The target is a bacterial DUF6883 domain-containing protein.

Target sequence: MRLSSDVVIPDEKLTKYLLVHRLWDDKSKFLGLAGFTKDNPTELKKALVVLARDCEAIYDGDSEYGEFFRTEGVLMGPNGRALKVTAVWLRWKADGQVRFVTLKPRRENIK

Starting antibody Fv, with heavy chain (HC) and light chain (LC) each numbered sequentially: VH: QVQLVQSGAEVKKPGASVKVSCKASGYTLSWFDLSWVRQAPGQGLEWMGVILTDGDTKYAQKLQGRVTMTTDTSTSTAYMELRSLRSDDTAVYYCARDQDGAMAVWGQGTTVTVSS VL: DIQMTQSPSSLSASVGDRVTITCRASEDVNEFLSWYQQKPGKAPKLLIYAADILQTGVPSRFSGSGSGTDFTLTISSLQPEDFATYYCQQGYYYYTFGQGTKLEIK

This is the structural model for those sequences.
Amino acid sequence: MRLSSDVVIPDEKLTKYLLVHRLWDDKSKFLGLAGFTKDNPTELKKALVVLARDCEAIYDGDSEYGEFFRTEGVLMGPNGRALKVTAVWLRWKADGQVRFVTLKPRRENIK
Amino acid sequence: QVQLVQSGAEVKKPGASVKVSCKASGYTLSWFDLSWVRQAPGQGLEWMGVILTDGDTKYAQKLQGRVTMTTDTSTSTAYMELRSLRSDDTAVYYCARDQDGAMAVWGQGTTVTVSS
Amino acid sequence: DIQMTQSPSSLSASVGDRVTITCRASEDVNEFLSWYQQKPGKAPKLLIYAADILQTGVPSRFSGSGSGTDFTLTISSLQPEDFATYYCQQGYYYYTFGQGTKLEIK
């Protein structure tokens, strides 16, 4: 199935976590390769919305708060570079909203 | 429901090894990093290491060379092996689902006792 | 290793009090600071991540603040179930925990 384009992506997940430098396993360094920075967080938000809309969402279990889904696909960056990612989403029981949880690089990007 | 269920308590002698299992249910184990944390009786929390989603491992400096962390995705189970056990390795050992350095889901803990 | 120093090591307070626990990192850890609550015989429970983001299902009386090296956990109105040990943890590099703060009923 596909998630809709009306997914919820909290700004703080982007600006306080994914786009913040970390000495190891630095997702901001990875995302920066495509031009995603904490100075342009809406670019990453737009790319994640496209990922949710256009890629197959794989149901992968329940939590006490809702249902997990993963999407494997490509984030197109503002500098034209594409990043291969897996994104994780949670559909909340409480309101049915699909919310962004995290993303990770796929192995072929890390090396 | 998302759960991490660990193997049962262990009693070991100094010099032996212990291997603790951590079975994930309600999610795909390979989507998240998995950290191991231990707690000696009456003491604070001590991070031991993490196995990353790409299979790479990072171990606390103190434990480098004595610890191995692995996963078996076919059984949704992670393992932590600690070798050359000493009495000060007596602790409760936890696995925890790790998301960018934050551990939101924890196993119930496995007590390992190392005594002569 | 990045050392995490919590203050105070123990604290006595009454139900309804405002409680503040601090955590200082020996090096800049940016926003990679989490707070945990642990009750005896139980696994730790994540309260706050990324310095100030409340974990899903955690009561709003818990809040976090800080960045870099100085961080604070605040409980705005202490409840009976909040008596526990609290740990900070940096996730910037090889993780380390603070030594803990035991919060006791007065």
């Amino acid at each position: 199935m596909r998630l809709s384009s009306d997914v919820v992506i909290p700004d703080e997940k982007l600006t306080k976590y994914l786009l913040v430098h970390r000495l190891w396993d630095d997702k901001s360094k990875f995302l920066g390769l495509a031009g995603f920075t904490k100075d342009n967080p809406t670019e990453l938000k737009k790319a994640l919305v496209v990922l949710a809309r256009d890629c197959e969402a794989i149901y992968d279990g329940d939590s006490e708060y809702g249902e997990f889904f993963r999407t494997e696909g490509v984030l197109m960056g503002p500098n034209g570079r594409a990043l291969k990612v897996t994104a994780v989403w949670l559909r909340w029981k409480a309101d049915g909203q699909v919310r962004f949880v995290t993303l990770k690089p796929r192995r072929e990007n890390i090396k | 429901q998302v759960q991490l269920v660990q193997s049962g308590a262990e009693v070991k002698k100094p010099g032996a090894s212990v291997k603790v299992s951590c079975k994930a249910s309600g999610y795909t184990l390979s989507w998240f990093d998995l950290s191991w944390v231990r707690q000696a009786p009456g003491q604070g929390l001590e991070w031991m290491g993490v196995i990353l989603t790409d299979g790479d491992t990072k171990y606390a400096q103190k434990l480098q060379g004595r610890v191995t962390m692995t996963t078996d995705t076919s059984t949704s189970t992670a393992y932590m092996e600690l070798r050359s056990l000493r009495s000060d390795d007596t602790a409760v050992y936890y696995c925890a689902r790790d998301q960018d350095g934050a551990m939101a889901v924890w196993g119930q803990g496995t007590t390992v006792t190392v005594s002569s | 290793d990045i050392q995490m120093t919590q203050s105070p090591s123990s604290l006595s307070a009454s139900v309804g009090d405002r409680v503040t626990i601090t955590c200082r990192a020996s090096e800049d850890v940016n926003e990679f600071l989490s707070w945990y609550q642990q009750k005896p015989g139980k696994a730790p429970k994540l309260l706050i991540y990324a310095a100030d983001i409340l974990q899903t299902g955690v009561p709003s009386r818990f809040s976090g603040s800080g960045s870099g090296t100085d961080f604070t956990l605040t409980i705005s109105s202490l409840q009976p179930e909040d008596f526990a040990t609290y740990y900070c943890q940096q996730g910037y590099y090889y993780y380390t925990f603070g030594q803990g703060t035991k919060l006791e009923i007065k």

All structures and changes in binding described here are computed, and none has been checked by experiment.

## Variant 1: LC N30L

LC N30L, in CDR-L1, lowers predicted affinity. Leucine replaces a polar amide with a hydrocarbon, but neither design can be placed reliably on the target, so contacts cannot explain the difference. The starting design remains the baseline, the best design so far.

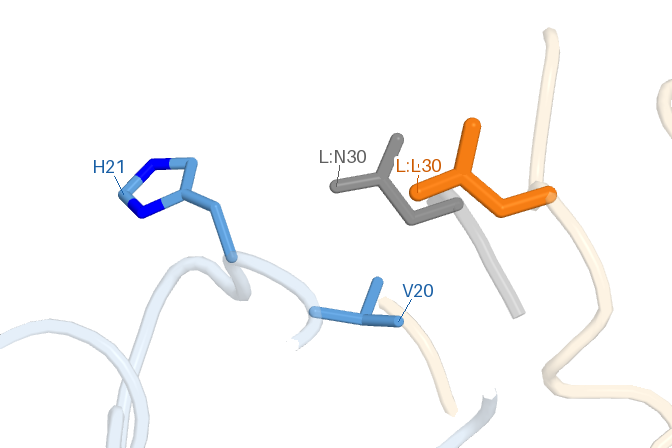
LC N30L near target V20 and H21, with the old side chain in gray, the new one in orange and target residues in blue. The close-ups each come from a single predicted structure, whose polar contacts are dashed; the text goes by what most predictions agree on, which may be fewer bonds.

## Variant 2: HC D33N

HC D33N, in CDR-H1, has a positive predicted effect and enters the baseline. The complex now has a well-defined pose, in which HC N33 hydrogen-bonds to target D25. Asparagine is about the size of aspartate, but it probably suits this acidic neighbor because it is neutral and can donate a hydrogen bond.

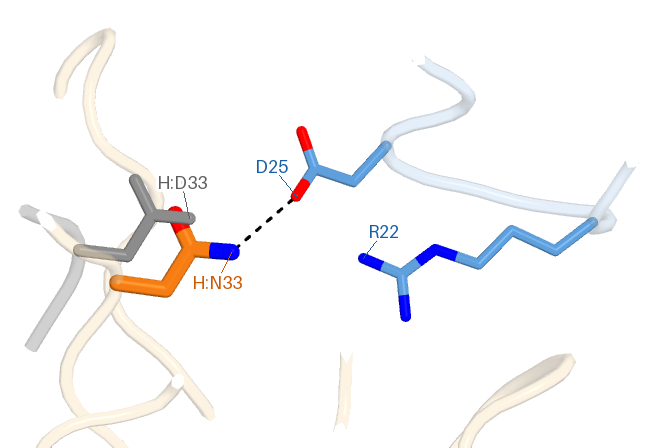
HC D33N with target R22 and D25.

## Variant 3: HC D100P

HC D100P, in CDR-H3, gives a much poorer predicted binder and is dropped. Although close to the like charge of target D25, the aspartate forms a salt bridge with target K27, rests against Y17 and K27, and makes backbone hydrogen bonds to Y17 and R22. With proline, the pose becomes uncertain. Losing the charge and the backbone NH, or stiffening the loop, could each be responsible.

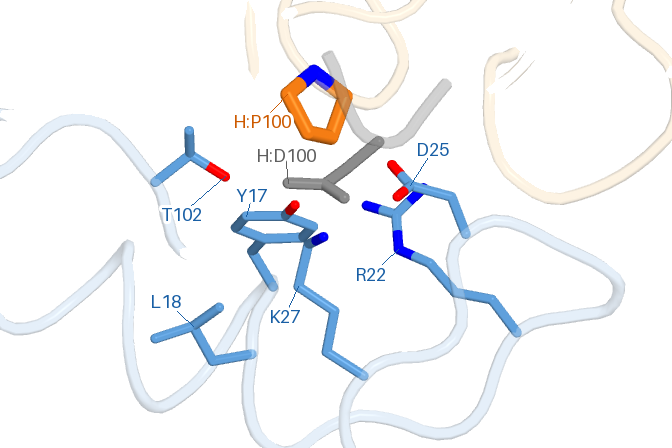
HC D100P amid target Y17, L18, R22, D25, K27 and T102.

## Variant 4: HC K58V + LC I53N + LC Y95W

The calculation strongly disfavors HC K58V + LC I53N + LC Y95W. In the baseline, HC K58 (CDR-H2) and LC Y95 (CDR-L3) lie against target W24, while LC I53 (CDR-L2) meets target E12. The variant has no dependable pose, and the loss cannot be assigned to any single edit. None is kept.

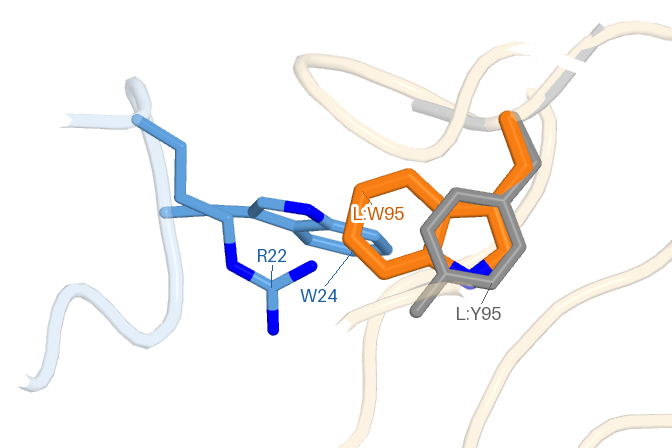
LC Y95W near target R22 and W24, with the variant overlaid on the baseline pose.

## Variant 5: LC Y92H

Predicted affinity is essentially unchanged by LC Y92H, in CDR-L3, so the baseline keeps tyrosine. Histidine loses contact with target H21 but preserves the packing against R22 and L23 and the main-chain hydrogen bond with L23. Elsewhere, LC Y95 gains a hydrogen bond to target R22, and HC D100 loses its backbone bond to target Y17. Either ring seems adequate, perhaps because part of the contact depends only on the backbone.

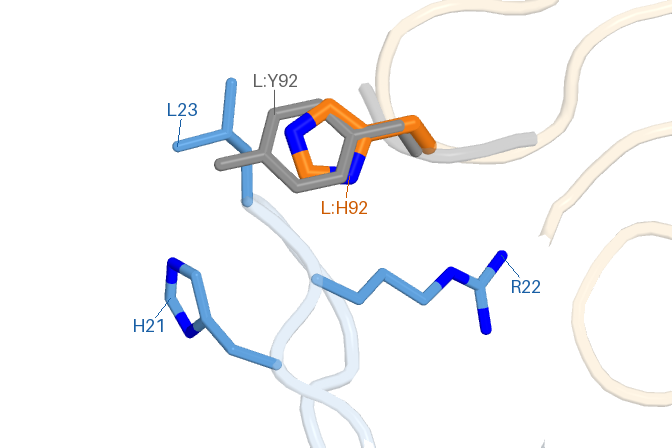
LC Y92H beside target H21, R22 and L23.

## Variant 6: HC W31H

HC W31H, in CDR-H1, has a negative predicted effect and is set aside. Tryptophan lies against R70 and V88 on the target's strands, whereas the histidine variant cannot be positioned with confidence. The smaller, more polar ring probably covers this surface less well.

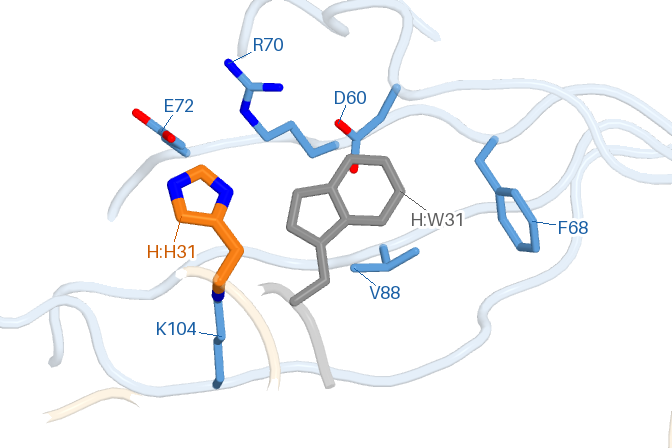
HC W31H with target D60, F68, R70, E72, V88 and K104.

## Variant 7: HC G101R + LC N30S + LC T56N

Predicted affinity is far lower with HC G101R + LC N30S + LC T56N, and the baseline stands. Before the edits, HC G101 (CDR-H3) grazes target Y17 and R22, LC N30 contacts target V20 and hydrogen-bonds to the H21 backbone, and LC T56 (CDR-L2) rests on target W92. Afterward, no reliable pose remains. Arginine may crowd the space around the glycine, but its effect is not isolated.

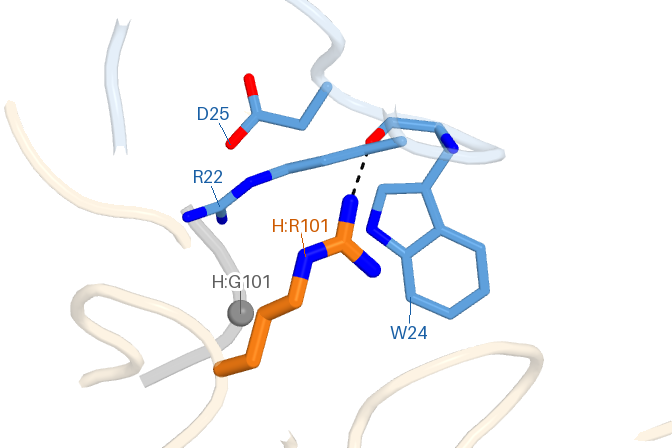
HC G101R near target R22, W24 and D25.

## Variant 8: LC Y93D

LC Y93D, in CDR-L3, yields a much better predicted binder and becomes the baseline. Aspartate still touches target L23, although the backbone hydrogen bond to W24 disappears. The gains lie elsewhere: salt bridges form from HC D100 to target K13 and from LC E31 to target K16, and LC F32 meets target H21. HC W47 and HC K58 leave target W24, and HC D100 loses its backbone bond to Y17. The benefit may therefore come from a shift that pairs the binder's acids with the target's helical lysines.

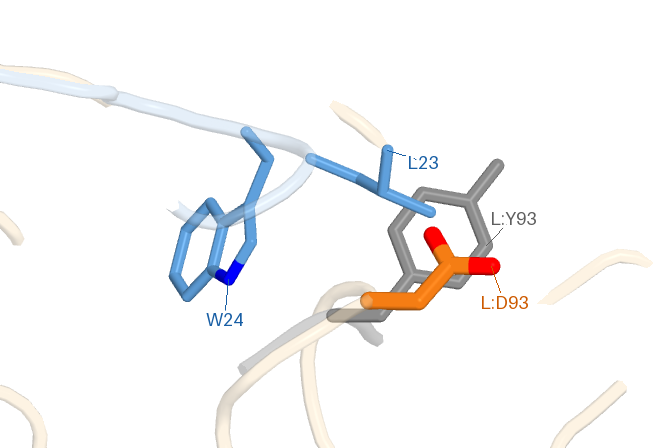
LC Y93D beside target L23 and W24.

## Variant 9: LC E31Q

The predicted effect of LC E31Q, in CDR-L1, is strongly negative, so glutamate stays. Its salt bridge with target K16 gives way to a glancing contact. The HC D100 bridge to target K13 also goes, as do the contacts of LC A50 with K16 and LC G91 with W24. New CDR-H3 contacts with target Y17 and K27 do not compensate. Because glutamine keeps nearly the same shape, the charge is probably what matters.

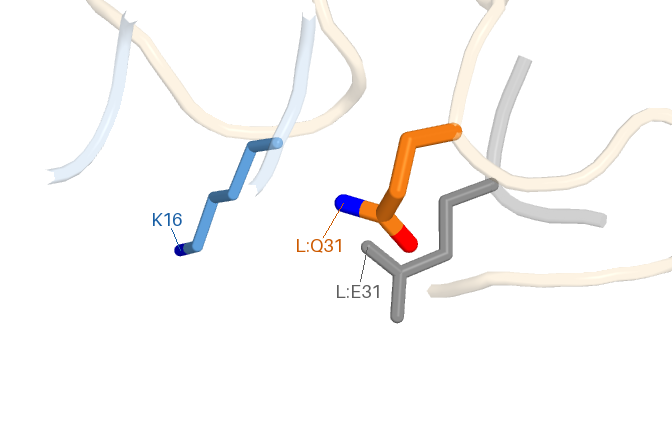
LC E31Q next to target K16.

## Variant 10: HC S30D + HC D98N + LC F32V

HC S30D + HC D98N + LC F32V is favored by the calculation, and all three edits are carried forward. HC position 30 (CDR-H1) keeps its backbone hydrogen bond to target K104, and HC position 98 (CDR-H3) still only brushes target W24. In CDR-L1, valine retains contact with target R22 but gives up phenylalanine's contacts with Y17, V20 and H21. HC D100 settles against target K13, while HC Q1, V2 and F32 lose contacts with target D62, F68 and T102, respectively. These changes do not clearly explain the gain or single out an edit.

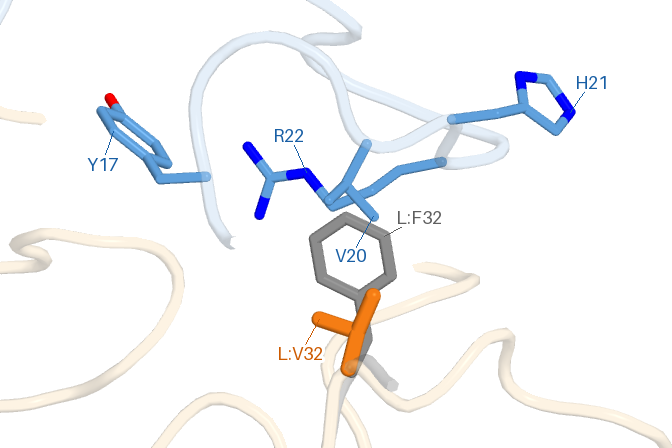
LC F32V with target Y17, V20, H21 and R22.

## Variant 11: HC G26Q

HC G26Q, in CDR-H1, is about neutral in the calculation and is not adopted. Glycine makes a marginal contact with target D62, and glutamine finds no consistent partner, although HC Q1 now reaches target E64. This position appears to contribute little.

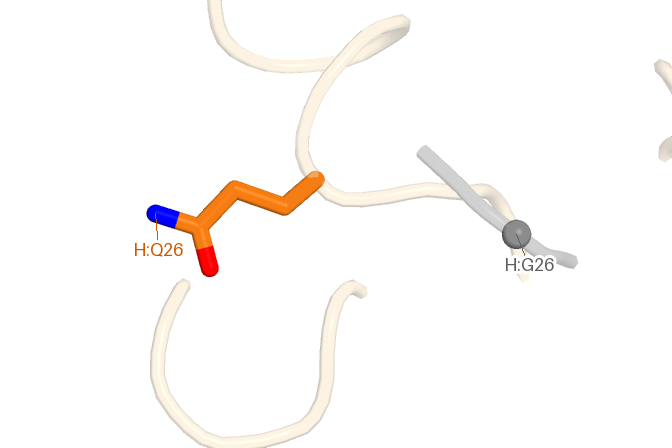
HC G26Q, with the baseline binder overlaid on the new pose and no target residue close enough to draw.

## Variant 12: HC Y27F

HC Y27F, in CDR-H1, is a poorer predicted binder, leaving the baseline unchanged. Tyrosine skims target G61 and D62, while phenylalanine lies against target F68 instead. The new aromatic contact brings no net benefit, possibly because a side chain without a hydroxyl is less suited to this acidic strand.

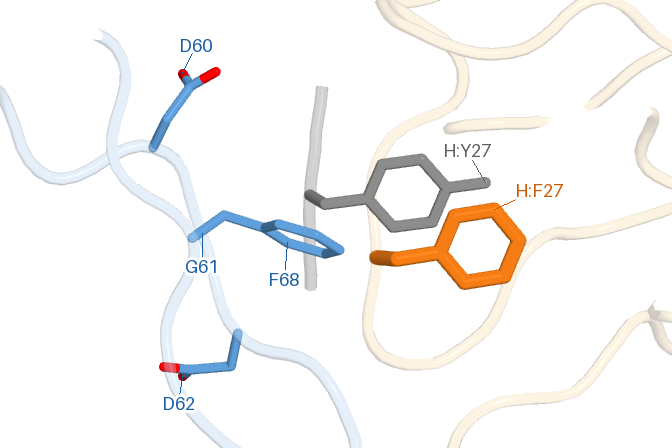
HC Y27F with target D60, G61, D62 and F68.

## Variant 13: HC N33D

With HC N33D, predicted affinity is much lower, and asparagine is retained. This reversal of variant 2 replaces the hydrogen bond to target D25 with two negative charges close together. The same preference in both backgrounds supports the inference that D25 repels an acid here.

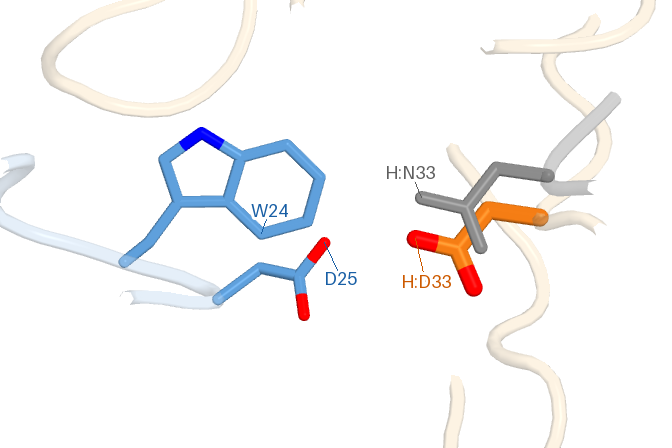
HC N33D beside target W24 and D25.

## Variant 14: HC Y27S

HC Y27S has a positive predicted effect and joins the baseline. In place of tyrosine's faint contacts with target G61 and D62, serine hydrogen-bonds to target D60, and neighboring HC T28 comes to rest on target F68. Together with the phenylalanine result, this suggests that the site prefers a small hydrogen-bond donor to a bulky ring.

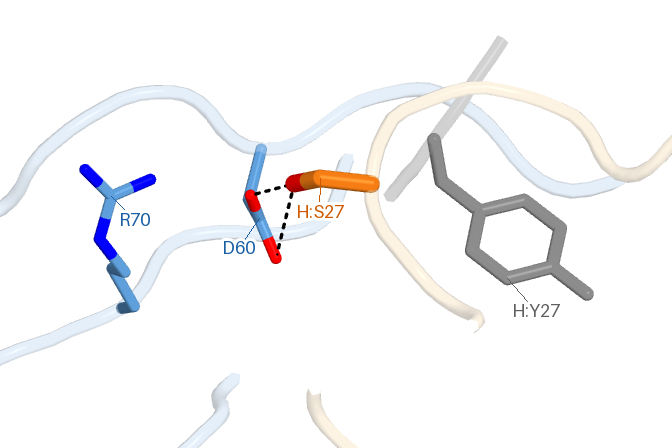
HC Y27S near target D60 and R70, with the previous binder overlaid on the new pose.

## Variant 15: HC-independent edit LC Y94N

LC Y94N, in CDR-L3, is disfavored by the calculation and is not kept. Tyrosine sits against target W24, which asparagine scarcely reaches. HC K58 regains contact with W24, but this apparently cannot replace a broad aromatic face against the indole.

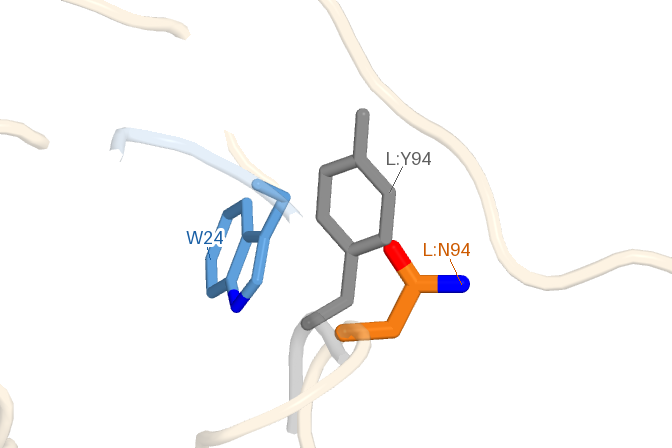
LC Y94N beside target W24.

## Variant 16: HC F32V + LC T56G + LC Y95N

HC F32V + LC T56G + LC Y95N is a far poorer predicted binder, and the baseline holds. HC position 32 (CDR-H1) loses its packing against target V101 and T102. LC position 56 trades contact with target W92 for a backbone hydrogen bond to Y65, and LC position 95 nearly loses touch with target W24. HC T28 and HC W31 also lose contacts along the target's strands, while HC N98 gains packing with target W24 and HC D100 a salt bridge with K27. Reduced packing is a plausible cause, though the edits cannot be separated.

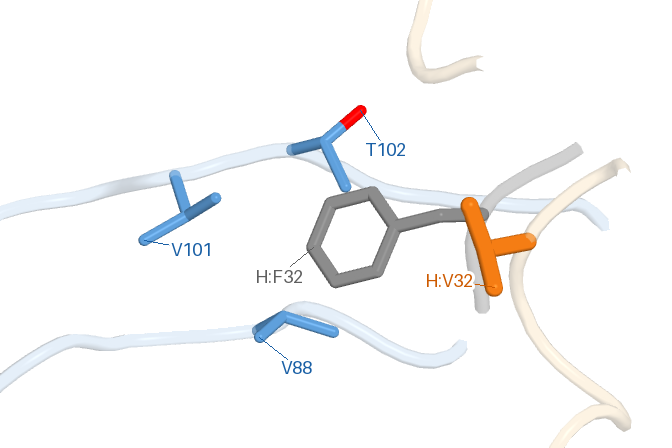
HC F32V with target V88, V101 and T102.

## The final design

The best design overall is variant 14, which carries HC Y27S + S30D + D33N + D98N and LC F32V + Y93D. Its predicted affinity is far higher than that of the start, and its interface is modelled with confidence.

Final sequence: VH: QVQLVQSGAEVKKPGASVKVSCKASGSTLDWFNLSWVRQAPGQGLEWMGVILTDGDTKYAQKLQGRVTMTTDTSTSTAYMELRSLRSDDTAVYYCARNQDGAMAVWGQGTTVTVSS VL: DIQMTQSPSSLSASVGDRVTITCRASEDVNEVLSWYQQKPGKAPKLLIYAADILQTGVPSRFSGSGSGTDFTLTISSLQPEDFATYYCQQGYDYYTFGQGTKLEIK

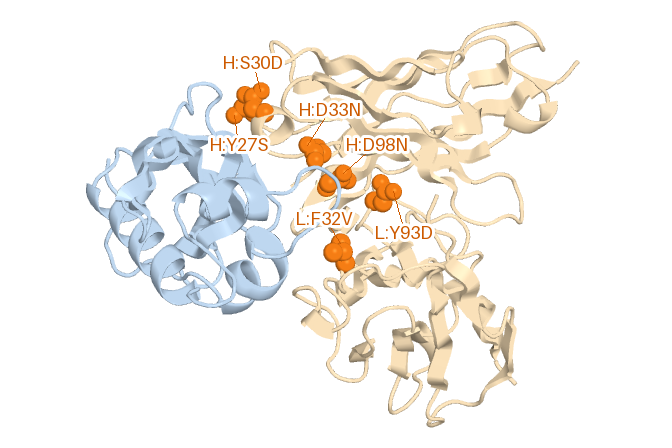
The final complex, with the target in pale blue, the binder in pale orange and side chains that differ from the start as orange spheres.

## What the target wants from a binder

At the target's helical lysines, the predictions favor acidic partners: HC D100 for K13, and LC E31 and LC D52 for K16. Single edits support HC D100 and LC E31, while LC D52 is untested. Near the target's own acids, they favor neutral hydrogen-bond donors, with HC N33 facing D25 and HC S27 facing D60.

Aromatic side chains supply much of the modelled packing. HC W31 covers target D60, R70, T86, V88 and K104, and HC F32 meets target V101 and T102. LC Y94 and Y95, with HC V50 and L52, surround target W24. Of these, only HC W31 and LC Y94 are tested individually. The target loop from H21 to W24 is also held by hydrogen bonds from LC N30 and the backbones of LC G91 and Y92. Beside target L23, aspartate is strongly favored over tyrosine at LC 93, apparently through effects elsewhere in the interface.

The predictions disfavor an acid at HC 33, loss of the charge at LC 31, proline at HC 100, phenylalanine at HC 27, leucine at LC 30, and smaller polar replacements for HC W31 or LC Y94.